# Substitutions in a minibinder against a Bacteroidales RNA polymerase sigma-70 factor

The target is an RNA polymerase sigma-70 factor from Bacteroidales.

Target sequence (possibly a single domain): MNDFERLFSRLYPRVKLFAMQLLKREDEAEDVAQNVFAKLWLMPEKWSEDNVDSYVFVMTRNHVLNVIRYRKIHEIGGVECDDNADATLPSELGADDPLYYEEALLLMRLTLDRMPERRRQIFEMSRMHGLSNAEIAEQLQLSVRTVEHQIYLALKELKKTMLLFVLLAGI

Starting minibinder, 64 residues: MFTKEQIEFLNITDIALEVLRELIKEFKEAGNEGGKDIIERLSKLKDEIYEYREEKLKEFEKEQ

Predicted starting complex, target first:
Amino acid sequence: MNDFERLFSRLYPRVKLFAMQLLKREDEAEDVAQNVFAKLWLMPEKWSEDNVDSYVFVMTRNHVLNVIRYRKIHEIGGVECDDNADATLPSELGADDPLYYEEALLLMRLTLDRMPERRRQIFEMSRMHGLSNAEIAEQLQLSVRTVEHQIYLALKELKKTMLLFVLLAGI
Amino acid sequence: MFTKEQIEFLNITDIALEVLRELIKEFKEAGNEGGKDIIERLSKLKDEIYEYREEKLKEFEKEQ
Repeated sequence: MNDFERLFSRLYPRVKLFAMQLLKREDEAEDVAQNVFAKLWLMPEKWSEDNVDSYVFVMTRNHVLNVIRYRKIHEIGGVECDDNADATLPSELGADDPLYYEEALLLMRLTLDRMPERRRQIFEMSRMHGLSNAEIAEQLQLSVRTVEHQIYLALKELKKTMLLFVLLAGI
Repeated sequence: MFTKEQIEFLNITDIALEVLRELIKEFKEAGNEGGKDIIERLSKLKDEIYEYREEKLKEFEKEQ
């Protein structure tokens, strides 16, 4: 198995899962993963570099953000998106570069924004407005069990995003 | 009184710290040897977010 095949086998599933986590659509996540690895195929010098995981993450994140931005533009009335988020301009992540934890925080915000509306509302009432599960249940006319389950599901989504970030970013 | 942006920053960093603490706990309780590297990476990220949040909170309080 050559270096590209090893890299593909290890990272492709993670790239696809990360894209799926944020885009919520299988066809779009597959397109992101295929695009990332098609570009990586053309960069054999990257295949054995120590920071290849971080490089693949930056390519993946940039493509995901462009897909999200493209949707927003088409909802707003057709202002063209410049997708020059160039994967060949990596942040040169040093040991003290704050970019990667700022990136983690951005991905958390995106995950919250792309949750089902009821789940996000319940989670924000709990964590941002300080309401108890009983108070949320009363205001939304739901059972406490339903509120607890939605909070559990919200935390589960956020944990998956963070875990995939840590696994993919290669820090 | 904090601005809306400052409150959003404090909220998202609190959530991130909660998530990282829970992940670290889950990997430690699973007890698998393969999880040690993940625990280290999660812990490093948690510590850095904590320090960043504390630095920004100190700045926000001075702007009051």

All structures and outcomes here are computational predictions, and none has been tested experimentally.

## 1. L20K and I49P

From what the model says, introducing L20K and I49P into the starting binder, the first baseline, likely diminishes binding. In binder helix 1, K20 still touches target M162 (residues numbered 100 and above are always the target's). In helix 2, P49 meets Y101, whereas isoleucine met L105. A charge beside methionine and a proline within a helix are both plausible liabilities, but their effects cannot be separated. Neither is kept.

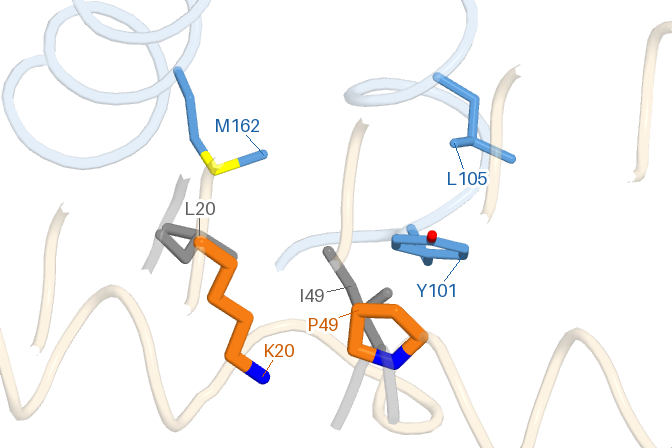
Binder substitutions I49P and L20K near Y101, L105 and M162, with old side chains in gray, new ones in orange and target residues in blue. Here and below, any dashes link polar atoms that lie close in one sampled model; a bond that most other predictions lack is treated as absent in the text.

## 2. I15V and E48Q

For I15V with E48Q, predicted binding to the target is steady. V15, in helix 1, retains target F123 and R127 and picks up M108, which binder V19 releases. Q48, in helix 2, rests against Y101 as glutamate did, suggesting that this contact does not need a negative charge. The baseline is unchanged.

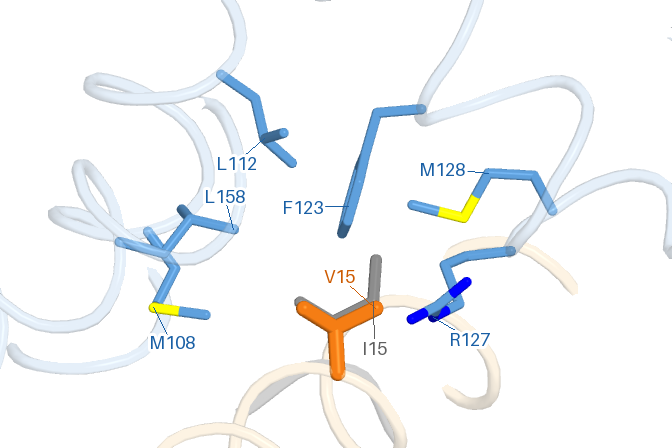
I15V with target M108, F123, R127 and their neighbors.

## 3. L45I and E48F

In silico, L45I with E48F should not alter affinity for the target. In helix 2, L45 touches target Y101, A104, M162 and F165, while the β-branched I45 keeps only F165 and adds I171. F48 stays against Y101. Either this surface tolerates repacking or the substitutions offset each other. Neither is carried forward.

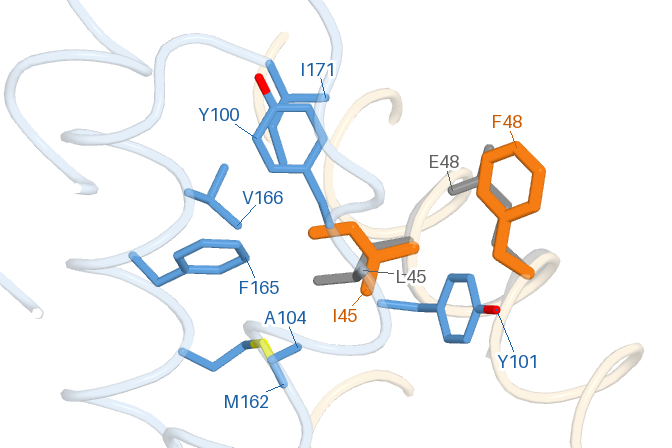
L45I and E48F with target residues including Y101, A104, M162, F165 and I171.

## 4. I12L and E18F

The computed outcome of I12L with E18F is a complex of about the same stability. In helix 1, L12 keeps target M108 and R109 and adds L105. F18 exchanges a salt bridge to R127 for packing against R127 and L155. Binder D14 takes over that bridge, but R21 comes close to the like-charged R127, and E22 loses K159. Gains and losses may cancel, and the baseline stays.

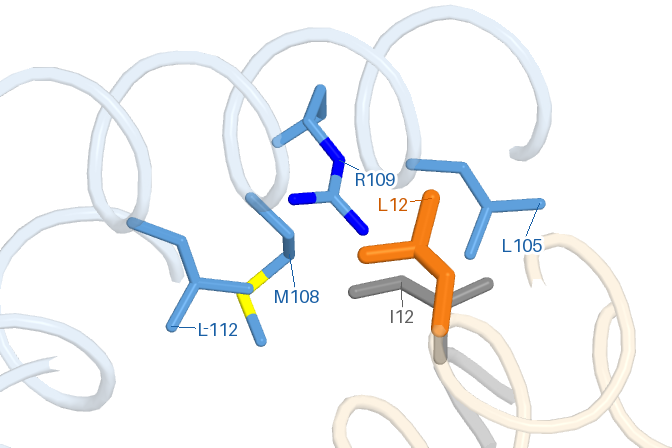
I12L with target L105, M108, R109 and L112.

## 5. E18W and K44M

With E18W and K44M in place, the binder is expected to bind the target as before. W18 lies against target F123, R127 and L155, and the surrounding charges rearrange as they do with F18. In helix 2, K44 only grazes I171, and M44 has no lasting contact. A larger ring at position 18 appears to offer no net advantage over glutamate, and the mutant is set aside.

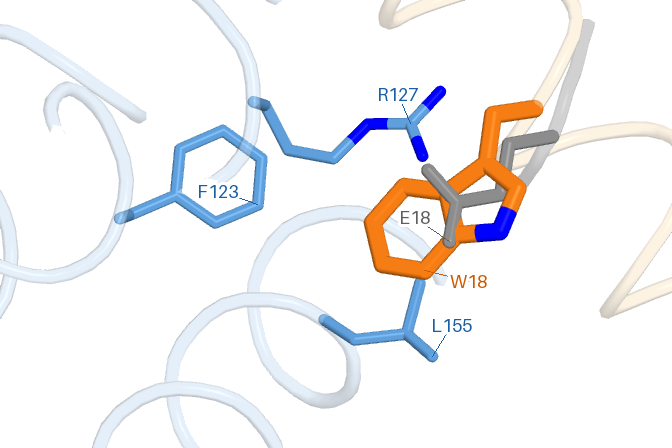
E18W with target F123, R127 and L155.

## 6. T13S and E26D

According to the model, T13S with E26D likely enhances binding. Both helix 1 side chains shrink but keep their partners: S13 touches target L105, and D26 forms the salt bridge to K159. Binder F9 and I12 now also reach L105, and V19 reaches M162, although packing is lost between I12 and M108, E22 and K159, and L45 and A104. The smaller residues may let the helix settle more favorably, but neither can be credited alone. This mutant becomes the baseline.

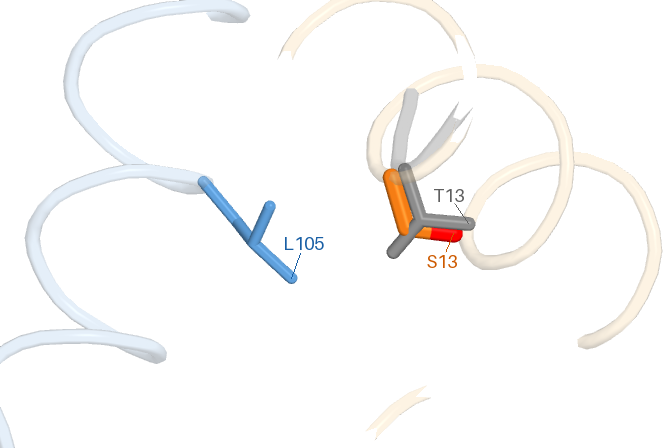
T13S with target L105.

## 7. K56E and E61I

For K56E with E61I, modelled binding holds steady. Both positions lie late in helix 2 and make no persistent target contact before or after substitution, which probably explains why even a charge reversal matters little. Binder L45 regains target A104, but the baseline is retained.

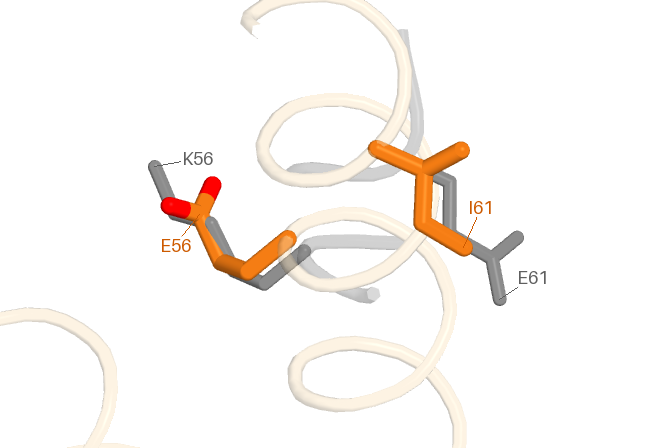
K56E and E61I, with no target residue near enough to be drawn.

## 8. Y52K and K62A

In silico, Y52K with K62A should leave affinity about where it is. In helix 2, Y52 touches target Y101, E102 and L105 and hydrogen-bonds to E102, whereas K52 keeps only Y101. Binder S13 and I49 also lose L105, and position 62 stays out of the interface. The contacts do not explain why these losses cost so little. Neither substitution is kept.

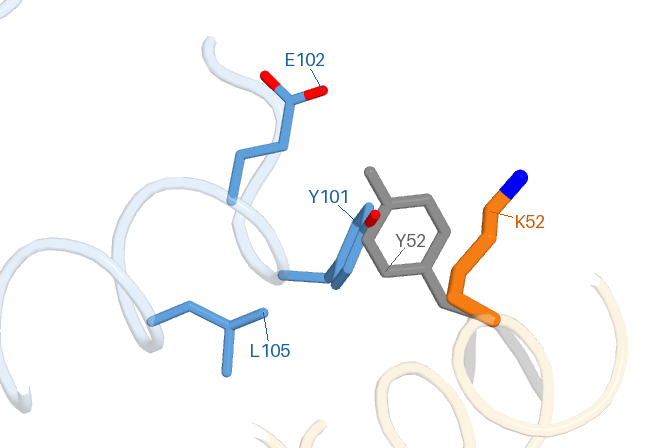
Y52K with target Y101, E102 and L105.

## 9. E22F and Y52K

E22F with Y52K is predicted to leave the stability of the complex unchanged. In helix 1, F22 gives up the salt bridge to target K159 and leans on L155. K52 touches and hydrogen-bonds to Y101, while L105 again loses several binder partners. The tyrosine at position 52 thus seems replaceable in this background. The baseline stays.

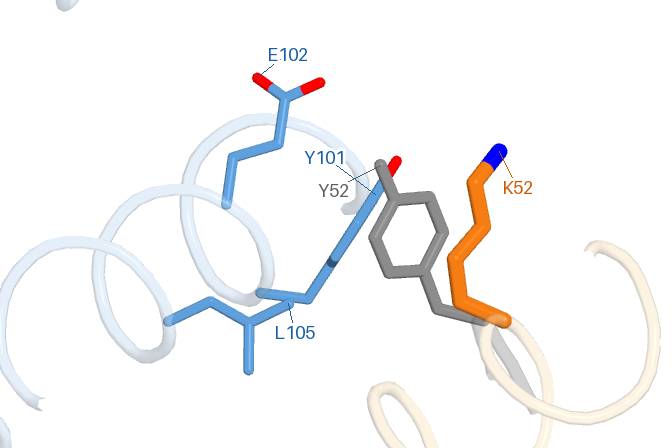
Y52K in this mutant, beside target Y101, E102 and L105.

## 10. E22M and I49V

Once E22M and I49V are introduced, the binder is predicted to bind the target more tightly. M22 replaces the salt bridge with packing against both target L155 and K159, while D26 still pairs with the lysine's charge. Flexible methionine may suit this pair better than phenylalanine, which reaches only L155. V49 keeps Y101 but loses L105, and binder E48 gains contact with Y101. The individual contributions are unresolved, and both substitutions enter the baseline.

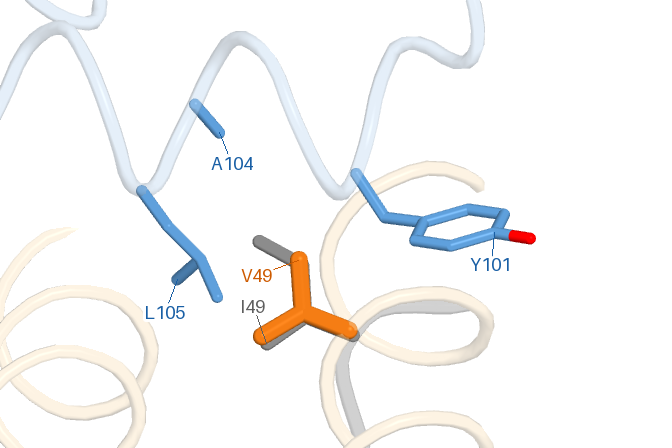
I49V with target Y101, A104 and L105.

## 11. R41V and E48L

The model indicates that R41V with E48L likely diminishes binding. In helix 2, V41 touches target V166 and I171 as arginine does, but L48 only brushes Y101, and binder V19 loses M108. Thinner packing could account for the decline, despite the more hydrophobic side chains. The mutant is discarded.

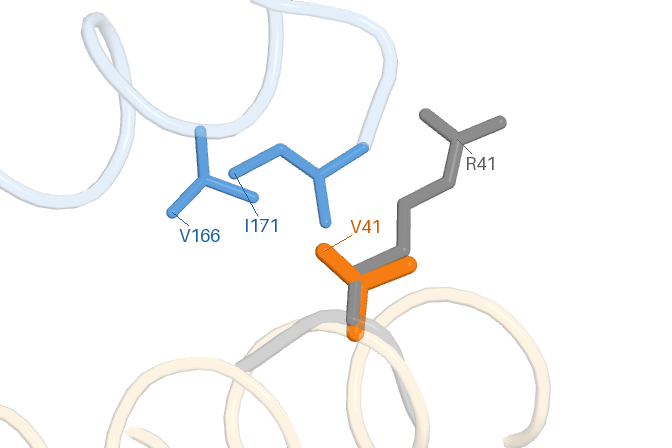
R41V with target V166 and I171.

## 12. R41K and E48F

For R41K with E48F, computed binding is lower. K41 preserves the positive charge and the contact with target V166 but loses I171. F48 remains against Y101, and binder V19 again loses M108. Because E48F is tolerated in mutant 3, the loss of arginine is the likelier cause, although the backgrounds differ. The baseline is retained.

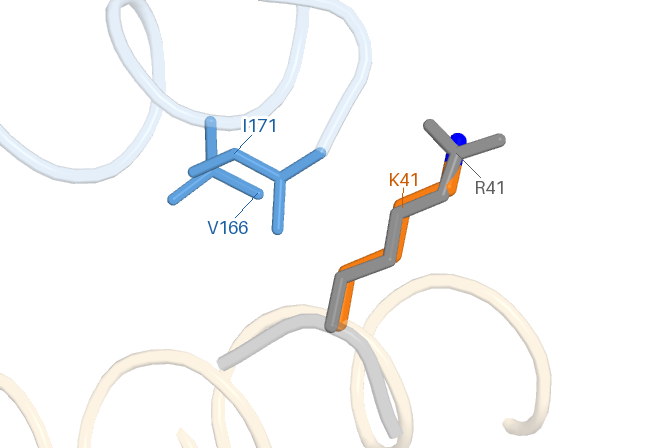
R41K with target V166 and I171.

## 13. I15V and V49Y

In silico, I15V with V49Y should lower affinity for the target. V15 keeps target F123 but, unlike in mutant 2, loses R127. Y49 touches Y101 and L105 and hydrogen-bonds to the Y101 backbone, yet binder S13, V19 and L45 lose L105, M108 and Y100, respectively. The bulky tyrosine may make its own contacts at the expense of others. Neither substitution is kept.

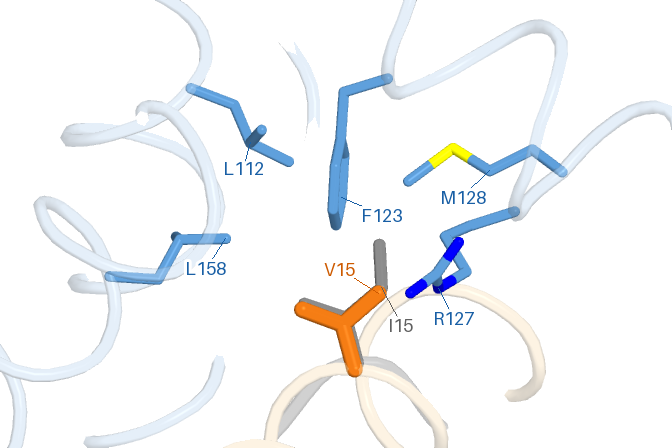
I15V with target F123, R127 and neighboring residues.

## 14. D14S and D26E

The predicted outcome of D14S with D26E is a complex about as stable as the baseline, which is kept. Position 14, in helix 1, has no lasting target contact with either residue. E26 maintains the salt bridge to K159 and also packs against it. Either acid seems to serve, hinting that T13S matters more in mutant 6, though no mutant isolates it.

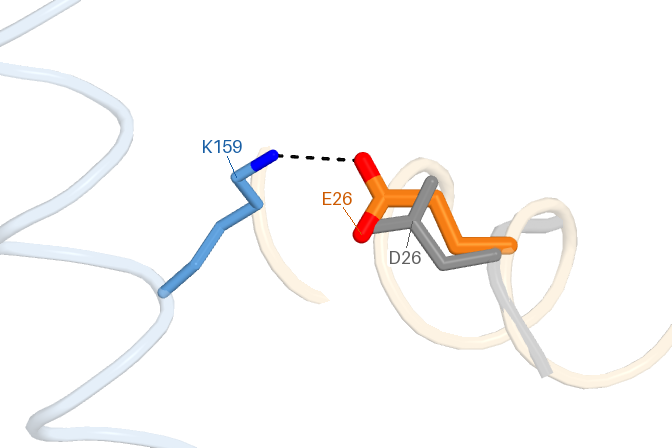
D26E with target K159.

## 15. I15T and Y52F

With I15T and Y52F, the binder is expected to bind the target more loosely. T15 keeps target F123 but loses R127, and brings a hydroxyl group to an aromatic surface. F52 preserves the ring's contacts but cannot hydrogen-bond to E102. Since the Y52K mutants lose that bond without evident cost, I15T is the more probable cause. The baseline stays.

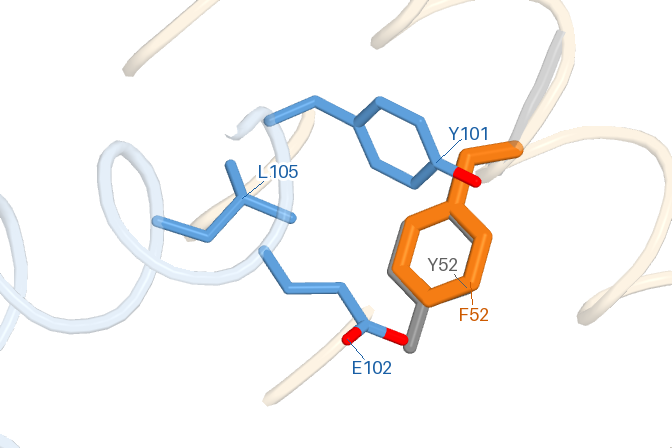
Y52F with target Y101, E102 and L105, with the old binder superimposed on the new pose.

## 16. S13G and L23R

From what the model says, S13G with L23R likely diminishes binding greatly. In helix 1, L23 nestles against target K159, M162 and L163. R23 touches only K159, adding a hydrogen bond to its backbone, and binder I38 also loses L163. G13 scarcely reaches L105 and may weaken the helix. Either substitution could contribute, and both are discarded.

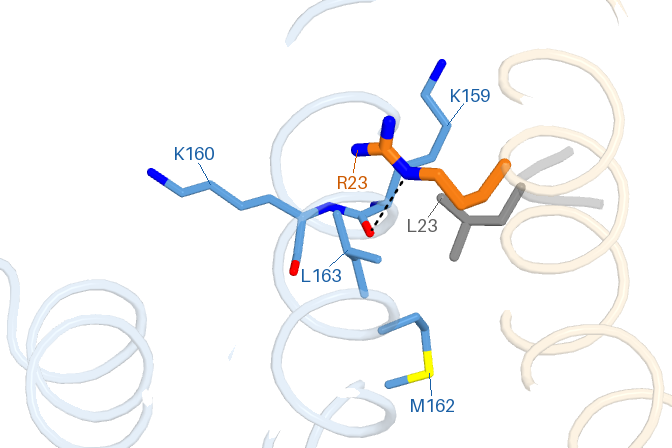
L23R with target K159, K160, M162 and L163.

## 17. S13Q and L23E

For S13Q with L23E, predicted binding is far lower. Q13 still touches target L105, although binder F9 no longer does. E23, like arginine, keeps K159 but loses M162 and L163, and I38 again parts from L163. Similar losses with opposite charges suggest that this site needs a nonpolar side chain. The baseline is unchanged.

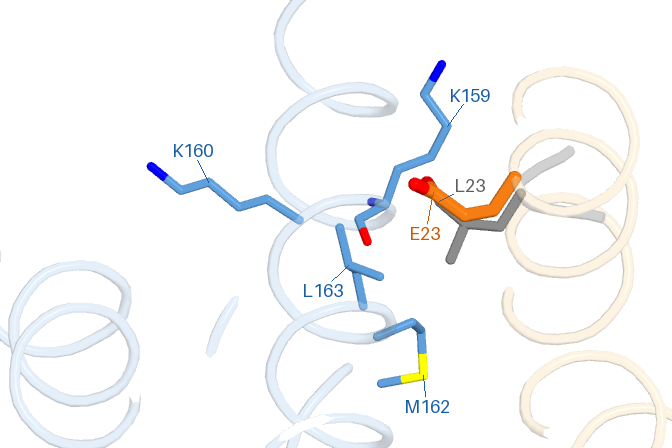
L23E with target K159, K160, M162 and L163.

## 18. E18D and L23R

In silico, E18D with L23R should sharply lower affinity. The shorter D18 loses the salt bridge to target R127, and R23 again contacts only K159. S13 is intact here, so the loss of L23 is the feature shared by all the large declines and probably their main cause. The mutant is not adopted.

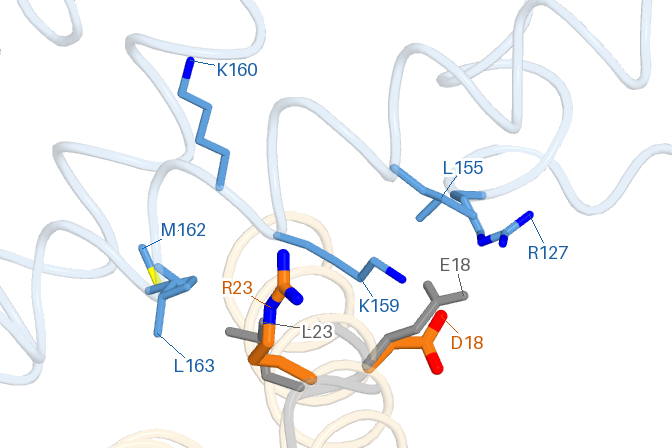
L23R and E18D with target residues including R127, K159, M162 and L163.

## Final design and interface preferences

The best design is mutant 10, which carries T13S, E22M, E26D and I49V. It is predicted to bind better than the starting design, and its interface is modelled with confidence.

Final sequence: MFTKEQIEFLNISDIALEVLRMLIKDFKEAGNEGGKDIIERLSKLKDEVYEYREEKLKEFEKEQ

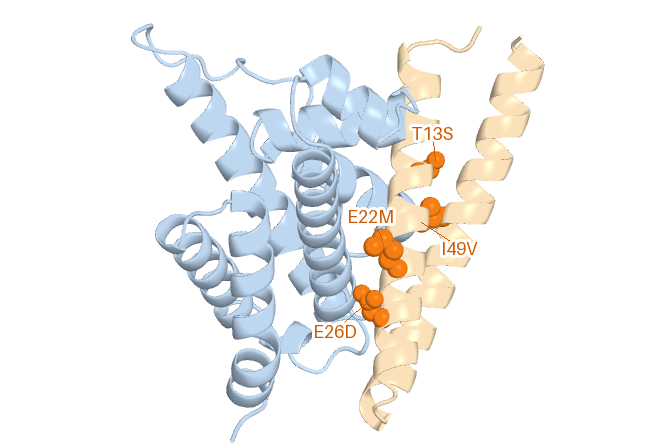
The final complex, with the target in pale blue, the binder in pale orange and side chains that differ from the start as orange spheres.

The predictions favor a largely hydrophobic face on binder helix 1. The strongest evidence is for leucine at position 23, against target K159, M162 and L163, with the untested V19 and F27 packing nearby. Position 15 appears to need a nonpolar side chain that reaches both F123 and R127. A small serine at 13 beside L105 and a methionine at 22 across L155 and K159 each accompany a predicted gain. Binder E8, E18 and D26 pair with target R109, R127 and K159, although position 18 also accepts aromatic residues and position 26 either acid.

On helix 2, the predictions favor arginine at 41 against target V166 and I171, an aliphatic residue at 45 against F165, and a compact valine at 49 against Y101. Positions 48 and 52 seem more permissive, and substitutions at 56, 61 and 62 bring no evident benefit.

Above all, the predictions argue against a charge at position 23. More tentatively, because substitutions always come in pairs, they disfavor lysine at 20, threonine at 15, proline or tyrosine at 49, and valine or lysine at 41.